Side-chain swaps in a nanobody against ThiS

The target was thiamine biosynthesis protein ThiS, from Polyangiaceae: MVVIELYGVARLRAGHDHVEVEASSLGEAIQALGARCPALSPHVVEGPRLSPSYLVAVNGRHLTADPDTPLAEGDVVVLLSADAGG

The starting nanobody, with residues numbered sequentially along the chain: QVQLQESGGGLVAAGGSLRLSCAASGNTDSITITGWYRQAPGKERELVASISSDGDTDYADSVKGRFTISRDNAKNTVYLAMASLKPEDTAVYYCAALELRPGGGYYPYESVSFYWGQGTQVTVSS

Predicted structure:
């Protein structure tokens, strides 16, 4: 199981603080997230891909939006909006 | 709150080098990942490089072998050493910091915040 933690707009749209999914890659995790939380499509997720303004932090160590990023059991994926601030 | 101050941008000839600096101030205790993004005119902002508090680094494929991200913890400063610069590297470079504040047990994080600098221009002439 991989835990996807949701914040901000994604949390509000999904209605959940987190979602647990079976996945071995980021693309699989994002696809499962979209299936579990249809309200995230297309603004946050679309199939296995994040919308261009979104990325993830994996285990607080790696920033990525690449759907081929490998994931392991117990990984924590934090969904982030990277919209420009100032 | 965290403030980020970029420096080191400028005009450089192709093949040249620059070093960008991102100094963090304020309450930096929960900064977990610091990175550099860039945005060229008419393009989307893209992640260039990042470094975690544990020292893990990531690089975009387009800059691997040419750019190096590093951290000086004593100065709360993250550097991007850019070598073998190409005209395609021309962009506004933004420092960004991810704060993951620990929570009281049920979830891993109490809060998540993403802080941005104002950007520094890098222009690579042919």
């Amino acid at each position: 199981m991989v835990v996807i933690e949701l914040y901000g707009v994604a949390r509000l749209r999904a209605g959940h603080d987190h979602v647990e999914v079976e996945a071995s890659s980021l693309g699989e995790a994002i696809q499962a997230l979209g299936a579990r939380c249809p309200a995230l499509s297309p603004h946050v997720v679309e199939g296995p891909r994040l919308s261009p303004s979104y990325l993830v932090a994996v285990n607080g160590r790696h920033l990525t939006a690449d759907p081929d990023t490998p994931l392991a059991e117990g990984d924590v994926v934090v969904l982030l909006s990277a919209d420009a601030g100032g | 709150q965290v403030q980020l101050q970029e420096s080191g941008g400028g005009l450089v000839a192709a093949g040249g080098s620059l070093r960008l600096s991102c100094a963090a101030s304020g309450n930096t205790d929960s900064i977990t990942i610091t990175g550099w993004y860039r945005q060229a005119p008419g393009k989307e902002r893209e992640l260039v490089a990042s470094i975690s508090s544990d020292g893990d680094t990531d690089y975009a494929d387009s800059v691997k072998g040419r750019f190096t991200i590093s951290r000086d913890n004593a100065k709360n400063t993250v550097y991007l050493a850019m070598a073998s610069l190409k005209p395609e590297d021309t962009a506004v470079y933004y420092c960004a910091a991810l704060e993951l504040r620990p929570g009281g047990g049920y979830y891993p994080y109490e809060s998540v915040s993403f802080y941005w600098g104002q950007g520094t221009q890098v222009t690579v002439s042919s």

Every structure and every verdict on binding here was a prediction from a modeled interface, and none was measured.

Mutant 1. We begin with D56E and P108R. Binder D56, in CDR2, formed a salt bridge with target R61 and lay against H62, while P108, in CDR3, rested on target E5. According to the prediction, the pair made the binder about as good at holding the target as before, so the starting design remained the incumbent, our best so far. E56 kept the aspartate's contacts, suggesting that a longer acid fitted too. R108 only grazed target E5 and V76.

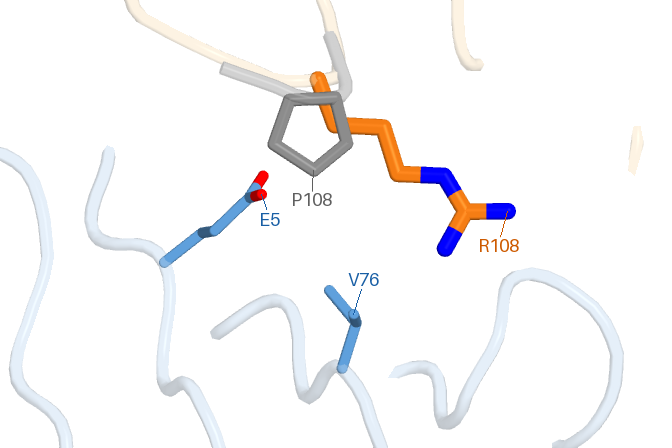
P108R beside target E5 and V76, with the old side chain in gray, the new one in orange and the target's residues in blue. Each close-up shows one of several predicted models, with close polar atoms joined by dashes; the description keeps to bonds found in a majority of the models.

Mutant 2. Next came L98F with P108R, both in CDR3, where L98 leaned on target L80 and P108 on target E5. Relative to the incumbent, this was predicted to be a poorer binder. The model could not place it reliably, leaving no contacts to explain the loss or assign it to either swap.

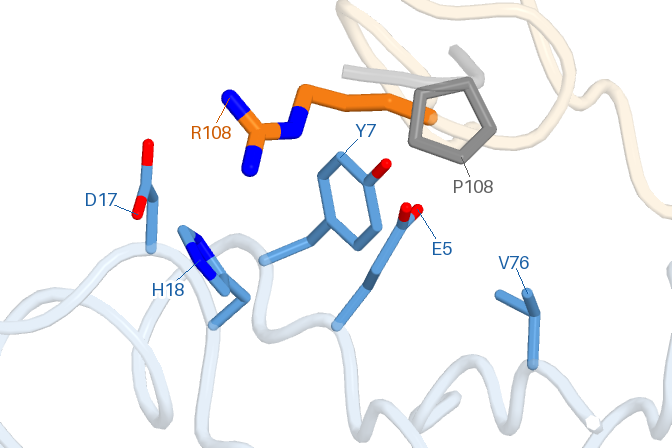
P108R with target E5, Y7, D17, H18 and V76.

Mutant 3. Here the swaps were I33Y and F114A. I33, in CDR1, lay along target G60, R61, H62 and L63, and F114, in CDR3, touched target A82. As modeled, the pair appeared to impair binding and was dropped. No dependable complex emerged. Tyrosine may have been too bulky for the isoleucine's place, though alanine also removed most of a contacting side chain.

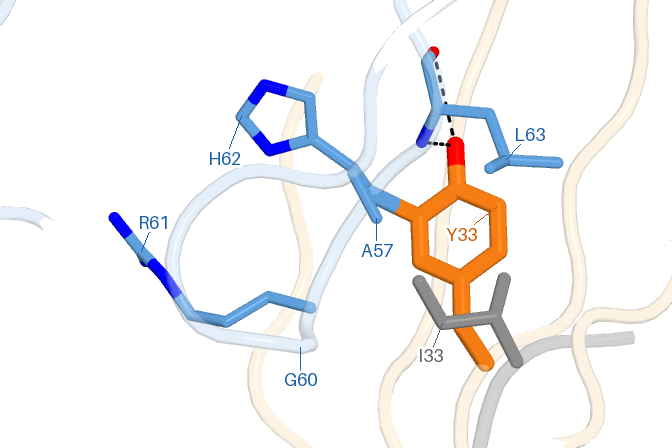
I33Y with target A57, G60, R61, H62 and L63.

Mutant 4. This one combined S50F, S52T and D54N in CDR2 with Y106F in CDR3. S50 brushed target L63, S52 and D54 both met target R61, the latter through a salt bridge, and Y106 had no lasting partner. The predicted consequence for complex formation was a loss, so the incumbent stayed. The binding position was uncertain. Enlarging the serines might have crowded the interface, but no single swap could be blamed.

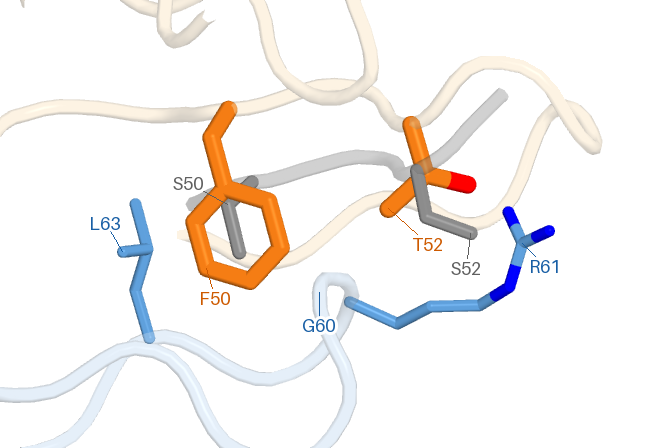
S52T and S50F near target G60, R61 and L63.

Mutant 5. D54F and L98F replaced the acid paired with target R61 and the leucine against target L80. In the model, this mutant bound about as well as the incumbent, which kept its place. F54 lay against R61 without a salt bridge, F98 reached both L63 and L80, and binder V112 also met L80. Either the salt bridge mattered little, or the added nonpolar contact made up for it.

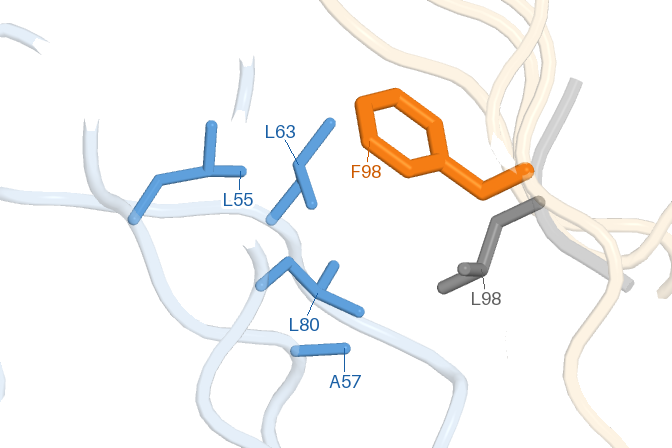
L98F among target L55, A57, L63 and L80.

Mutant 6. Now consider D54I with L100S. D54 paired with target R61, and L100, in CDR3, just skimmed target G60. The prediction was a weaker grip on the target, and neither swap was kept. No trustworthy arrangement was found. Since mutant 5 had managed without the same salt bridge, the branched isoleucine or the polar serine seemed likelier causes than the missing charge.

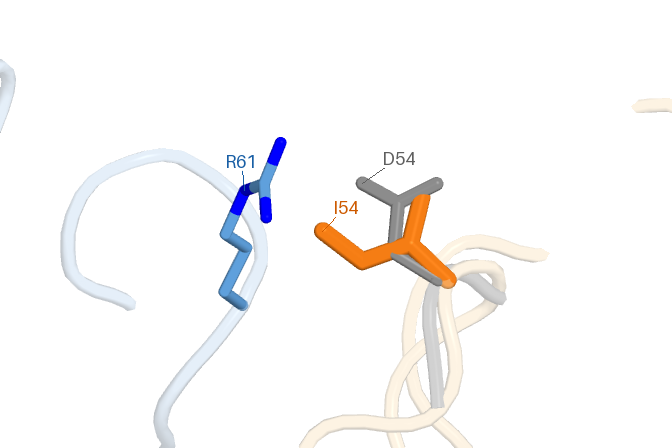
D54I near target R61, with the mutant laid onto the earlier design's pose.

Mutant 7. Y106K and Y107E put charges into CDR3, where Y106 had no stable contact and Y107 rested on target H18. Compared with the incumbent, the result was a roughly equivalent binder by prediction, and it was not adopted. K106 found no regular partner, and E107 sat near the like charges of target E5 and D17. That would normally be unfavorable, and the contacts did not explain why it cost so little.

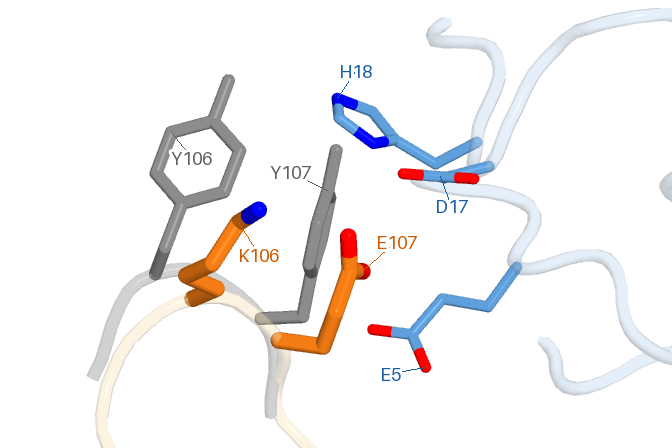
Y107E and Y106K near target E5, D17 and H18.

Mutant 8. Y107P and P108R shifted the proline one place along CDR3. The old Y107 touched target H18, and P108 touched target E5. The modeled pair appeared to enhance binding, and this became the incumbent. P107 settled against target E5 and D17, and R108 made a backbone hydrogen bond to E5. Binder Y106 now reached target V3 and H18, and V112 reached L80. Proline cannot donate a backbone hydrogen bond, so moving it may have let the loop fit the target strand more closely. P108R had brought no gain with its earlier partners.

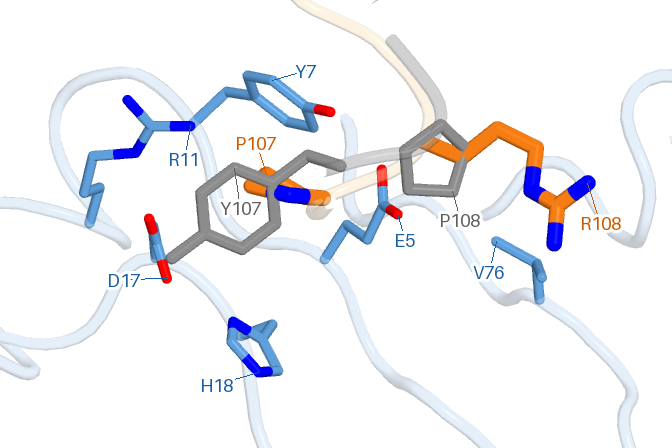
Y107P and P108R with target E5, Y7, R11, D17, H18 and V76.

Mutant 9. On that new background came I33G and S52K. I33 covered target G60, R61 and L63, and S52 sat against R61. The computed effect on complex formation was a large loss, and both were discarded. The model could not settle on a complex. Glycine would remove the isoleucine's packing, and lysine would bring a long, positive side chain up to an arginine, so either could have been responsible.

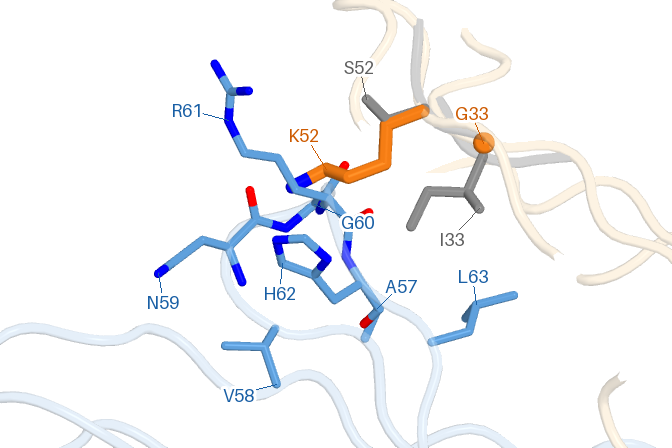
I33G and S52K along target A57 through L63, with the mutant laid onto the earlier design's pose.

Mutant 10. This mutant carried T32N, S52F, D56N and F114Q. T32, in CDR1, grazed target G60, and S52 touched R61. D56 met H62 and formed a salt bridge with R61, while F114 lay on L63 and A82. It was predicted to bind far worse than the incumbent, which stayed. Its placement was unreliable. A ring in place of the small S52 was a plausible cause, though not an isolated one.

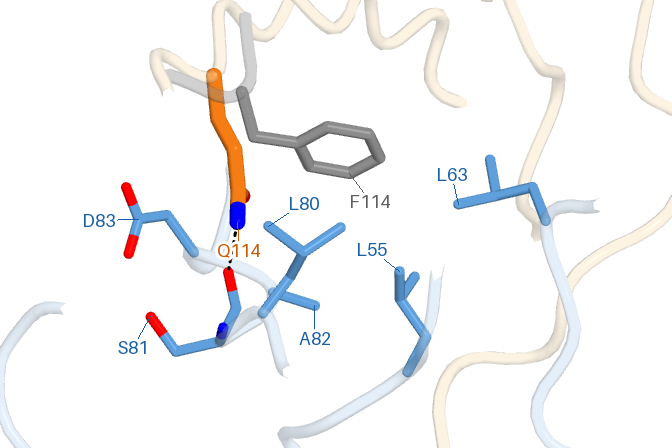
F114Q with target L55, L63, L80, S81, A82 and D83.

Mutant 11. Both E99V and F114I fell in CDR3. E99 had no consistent contact, and F114 rested on target L63 and A82. According to the prediction, they made the binder far better at holding the target, and it became the incumbent. I114 packed against target L55, L80 and A82. Framework Y37 gained L55 and L63, and binder L98 gained L63. The smaller isoleucine perhaps let these nonpolar surfaces close together. V99 still had no steady partner, but could have helped indirectly.

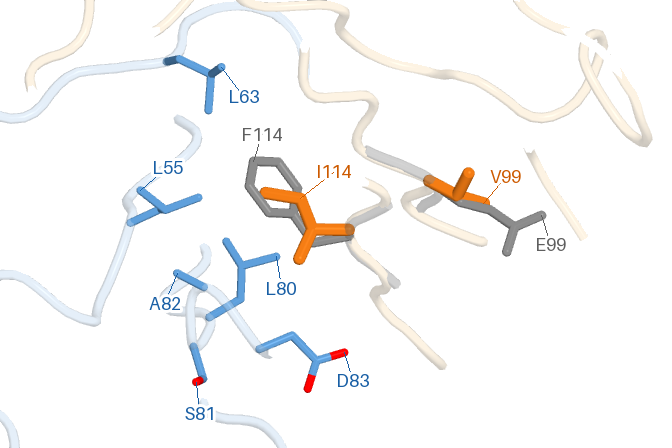
F114I and E99V with target L55, L63, L80, S81, A82 and D83.

Mutant 12. Then came L98M and R108A. L98 touched target L63 and L80, while R108 made its backbone hydrogen bond to target E5 and lay on V76. Relative to the incumbent, this was a much poorer predicted binder, and it was set aside. M98 kept the leucine's partners, and A108 kept the hydrogen bond but lost V76. Binder I114 lost target L55 and A82, and L100 took over from T32 at target G60. Packing seemed to have loosened, through either swap or both.

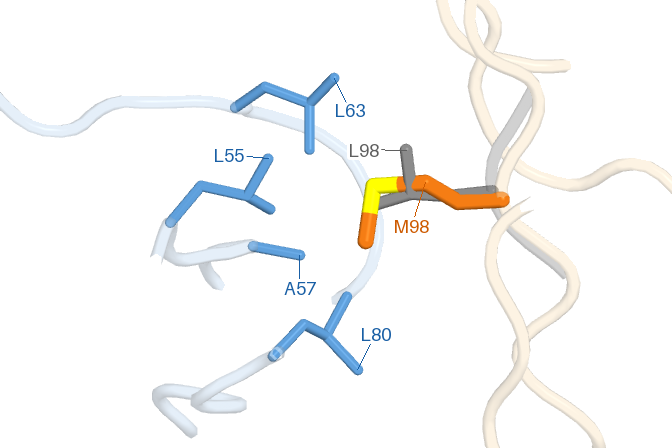
L98M among target L55, A57, L63 and L80.

Mutant 13. I33Y was paired with S111D. I33 sat on target G60, R61 and L63, and S111, in CDR3, lightly touched target Y7. In the model, the swaps appeared to impair binding severely, leaving the incumbent in place. No credible binding position was found. As in mutant 3, tyrosine may have crowded the site, although the new acid could also have contributed.

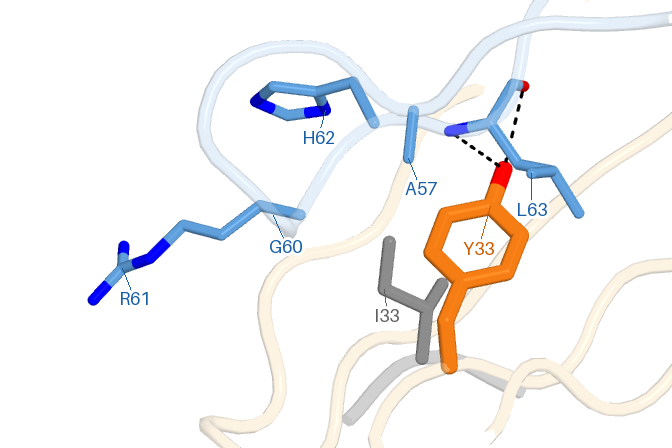
I33Y against target A57, G60, R61, H62 and L63.

Mutant 14. S52Y and L98F introduced rings where S52 met target R61 and L98 met target L63 and L80. The expected consequence for binding was a large loss, so neither was carried forward. The complex could not be modeled with confidence. F98 had been accommodated in mutant 5, on an earlier background, so suspicion fell more on the bulk at position 52.

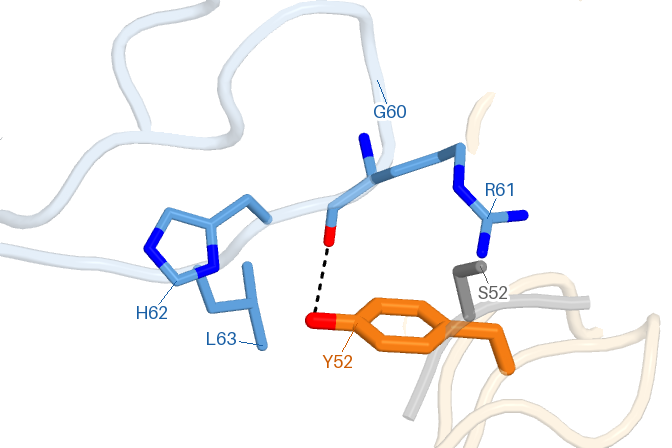
S52Y near target G60, R61, H62 and L63.

Mutant 15. Here we had D58L and I114F. D58, in CDR2, hydrogen-bonded to target H62, and I114 touched target L55, L80 and A82. This mutant was computed to bind far worse than the incumbent and was rejected. L58 still touched H62 but could not hydrogen-bond through its side chain, and binder D56 made such a bond instead. F114 missed L80, binder Y37 lost target L63, and binder D54 no longer packed against R61. The returning ring may have undone the close fit of mutant 11, with D58L possibly adding to the cost.

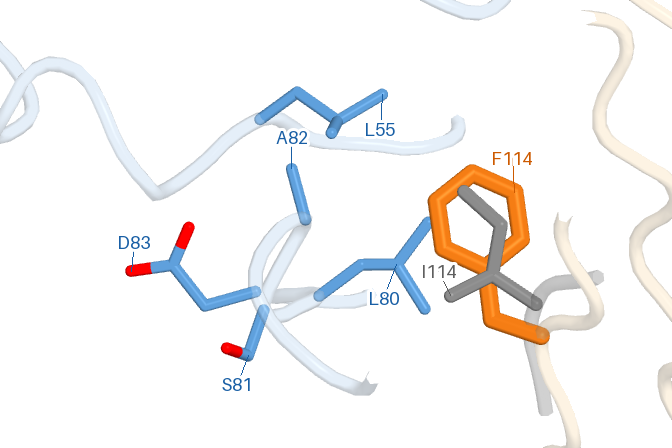
I114F with target L55, L80, S81, A82 and D83.

Mutant 16. This set was S52M, L100D, Y106N and P107R. S52 touched target R61, L100 skimmed A57, G60 and V78, Y106 brushed V3, and P107 rested on E5 and D17. The prediction made the binder much worse at holding the target, and the incumbent stood. There was no reliable complex to inspect. Enlarging S52, placing an acid by a nonpolar surface and removing the proline were all possible causes.

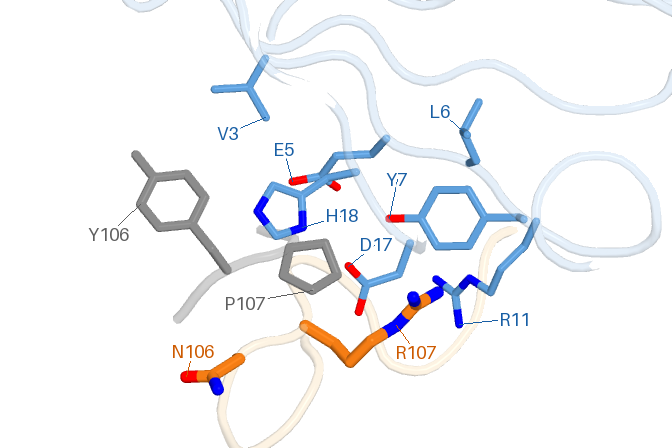
P107R and Y106N with target V3, E5, Y7, D17 and H18, the mutant laid onto the earlier design's pose.

Mutant 17. The swaps were D54G, D56N, Y106N and I114Q. Both aspartates formed salt bridges with target R61, and D56 also touched H62. Y106 grazed target V3, and I114 lay on L55, L80 and A82. Relative to the incumbent, this was a better predicted binder, and all the swaps were kept. G54 had no steady contact, while N56 still lay against R61 and H62. N106 touched target H18 and hydrogen-bonded to E20, and Q114 hydrogen-bonded to the backbone of target S81. These bonds may have outweighed the lost salt bridges and the lost packing of binder Y37 and L98 on L63 and of V112 on L80. D56N, Y106N and Q114 had all appeared in losing mutants, so context evidently mattered.

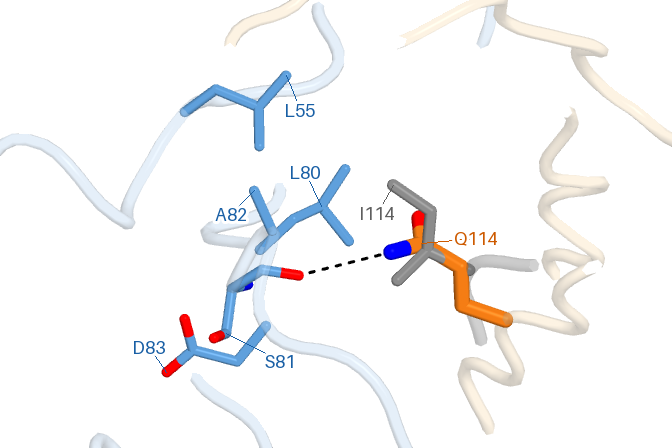
I114Q with target L55, L80, S81, A82 and D83.

Mutant 17 was the best design overall, with a confidently modeled interface and far stronger predicted binding than the start. It carried D54G, D56N, E99V, Y106N, Y107P, P108R and F114Q.

Its sequence was: QVQLQESGGGLVAAGGSLRLSCAASGNTDSITITGWYRQAPGKERELVASISSGGNTDYADSVKGRFTISRDNAKNTVYLAMASLKPEDTAVYYCAALVLRPGGGNPRYESVSQYWGQGTQVTVSS

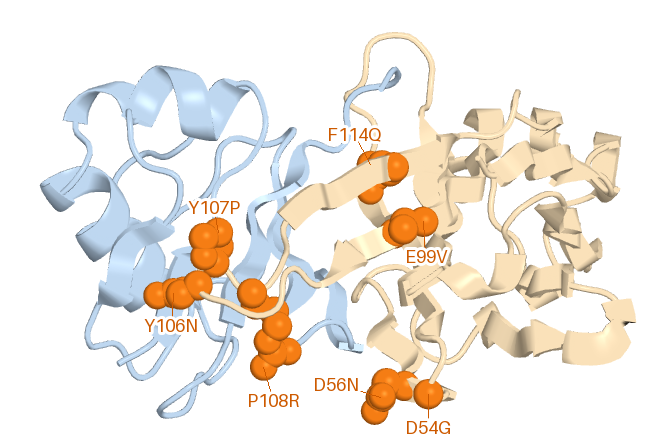
The whole final complex, with the target in pale blue, the binder in pale orange and the side chains that differ from the start as orange spheres.

So what did this target want? Around target G60 to L63, the predictions favored isoleucine at binder position 33, a small serine at 52, and D58 hydrogen-bonding to H62. The salt bridges to R61 appeared dispensable. Over the nonpolar surface of target L55, L63, V78, L80 and A82, they favored hydrophobic packing from binder Y37, L47, L98, Y109, V112 and W116, though of these only L98 was varied. At binder position 114, the leading designs had isoleucine for packing or glutamine to reach the backbone of target S81.

Along target E5 and Y7, the predictions favored a CDR3 with proline at 107 and backbone hydrogen bonds from R108 and Y109, with N106 reaching target E20. They argued against enlarging S52, putting tyrosine or glycine at 33, making L100 polar, or restoring phenylalanine at 114. Every swap was tested alongside others, so these preferences remained inferences about combinations.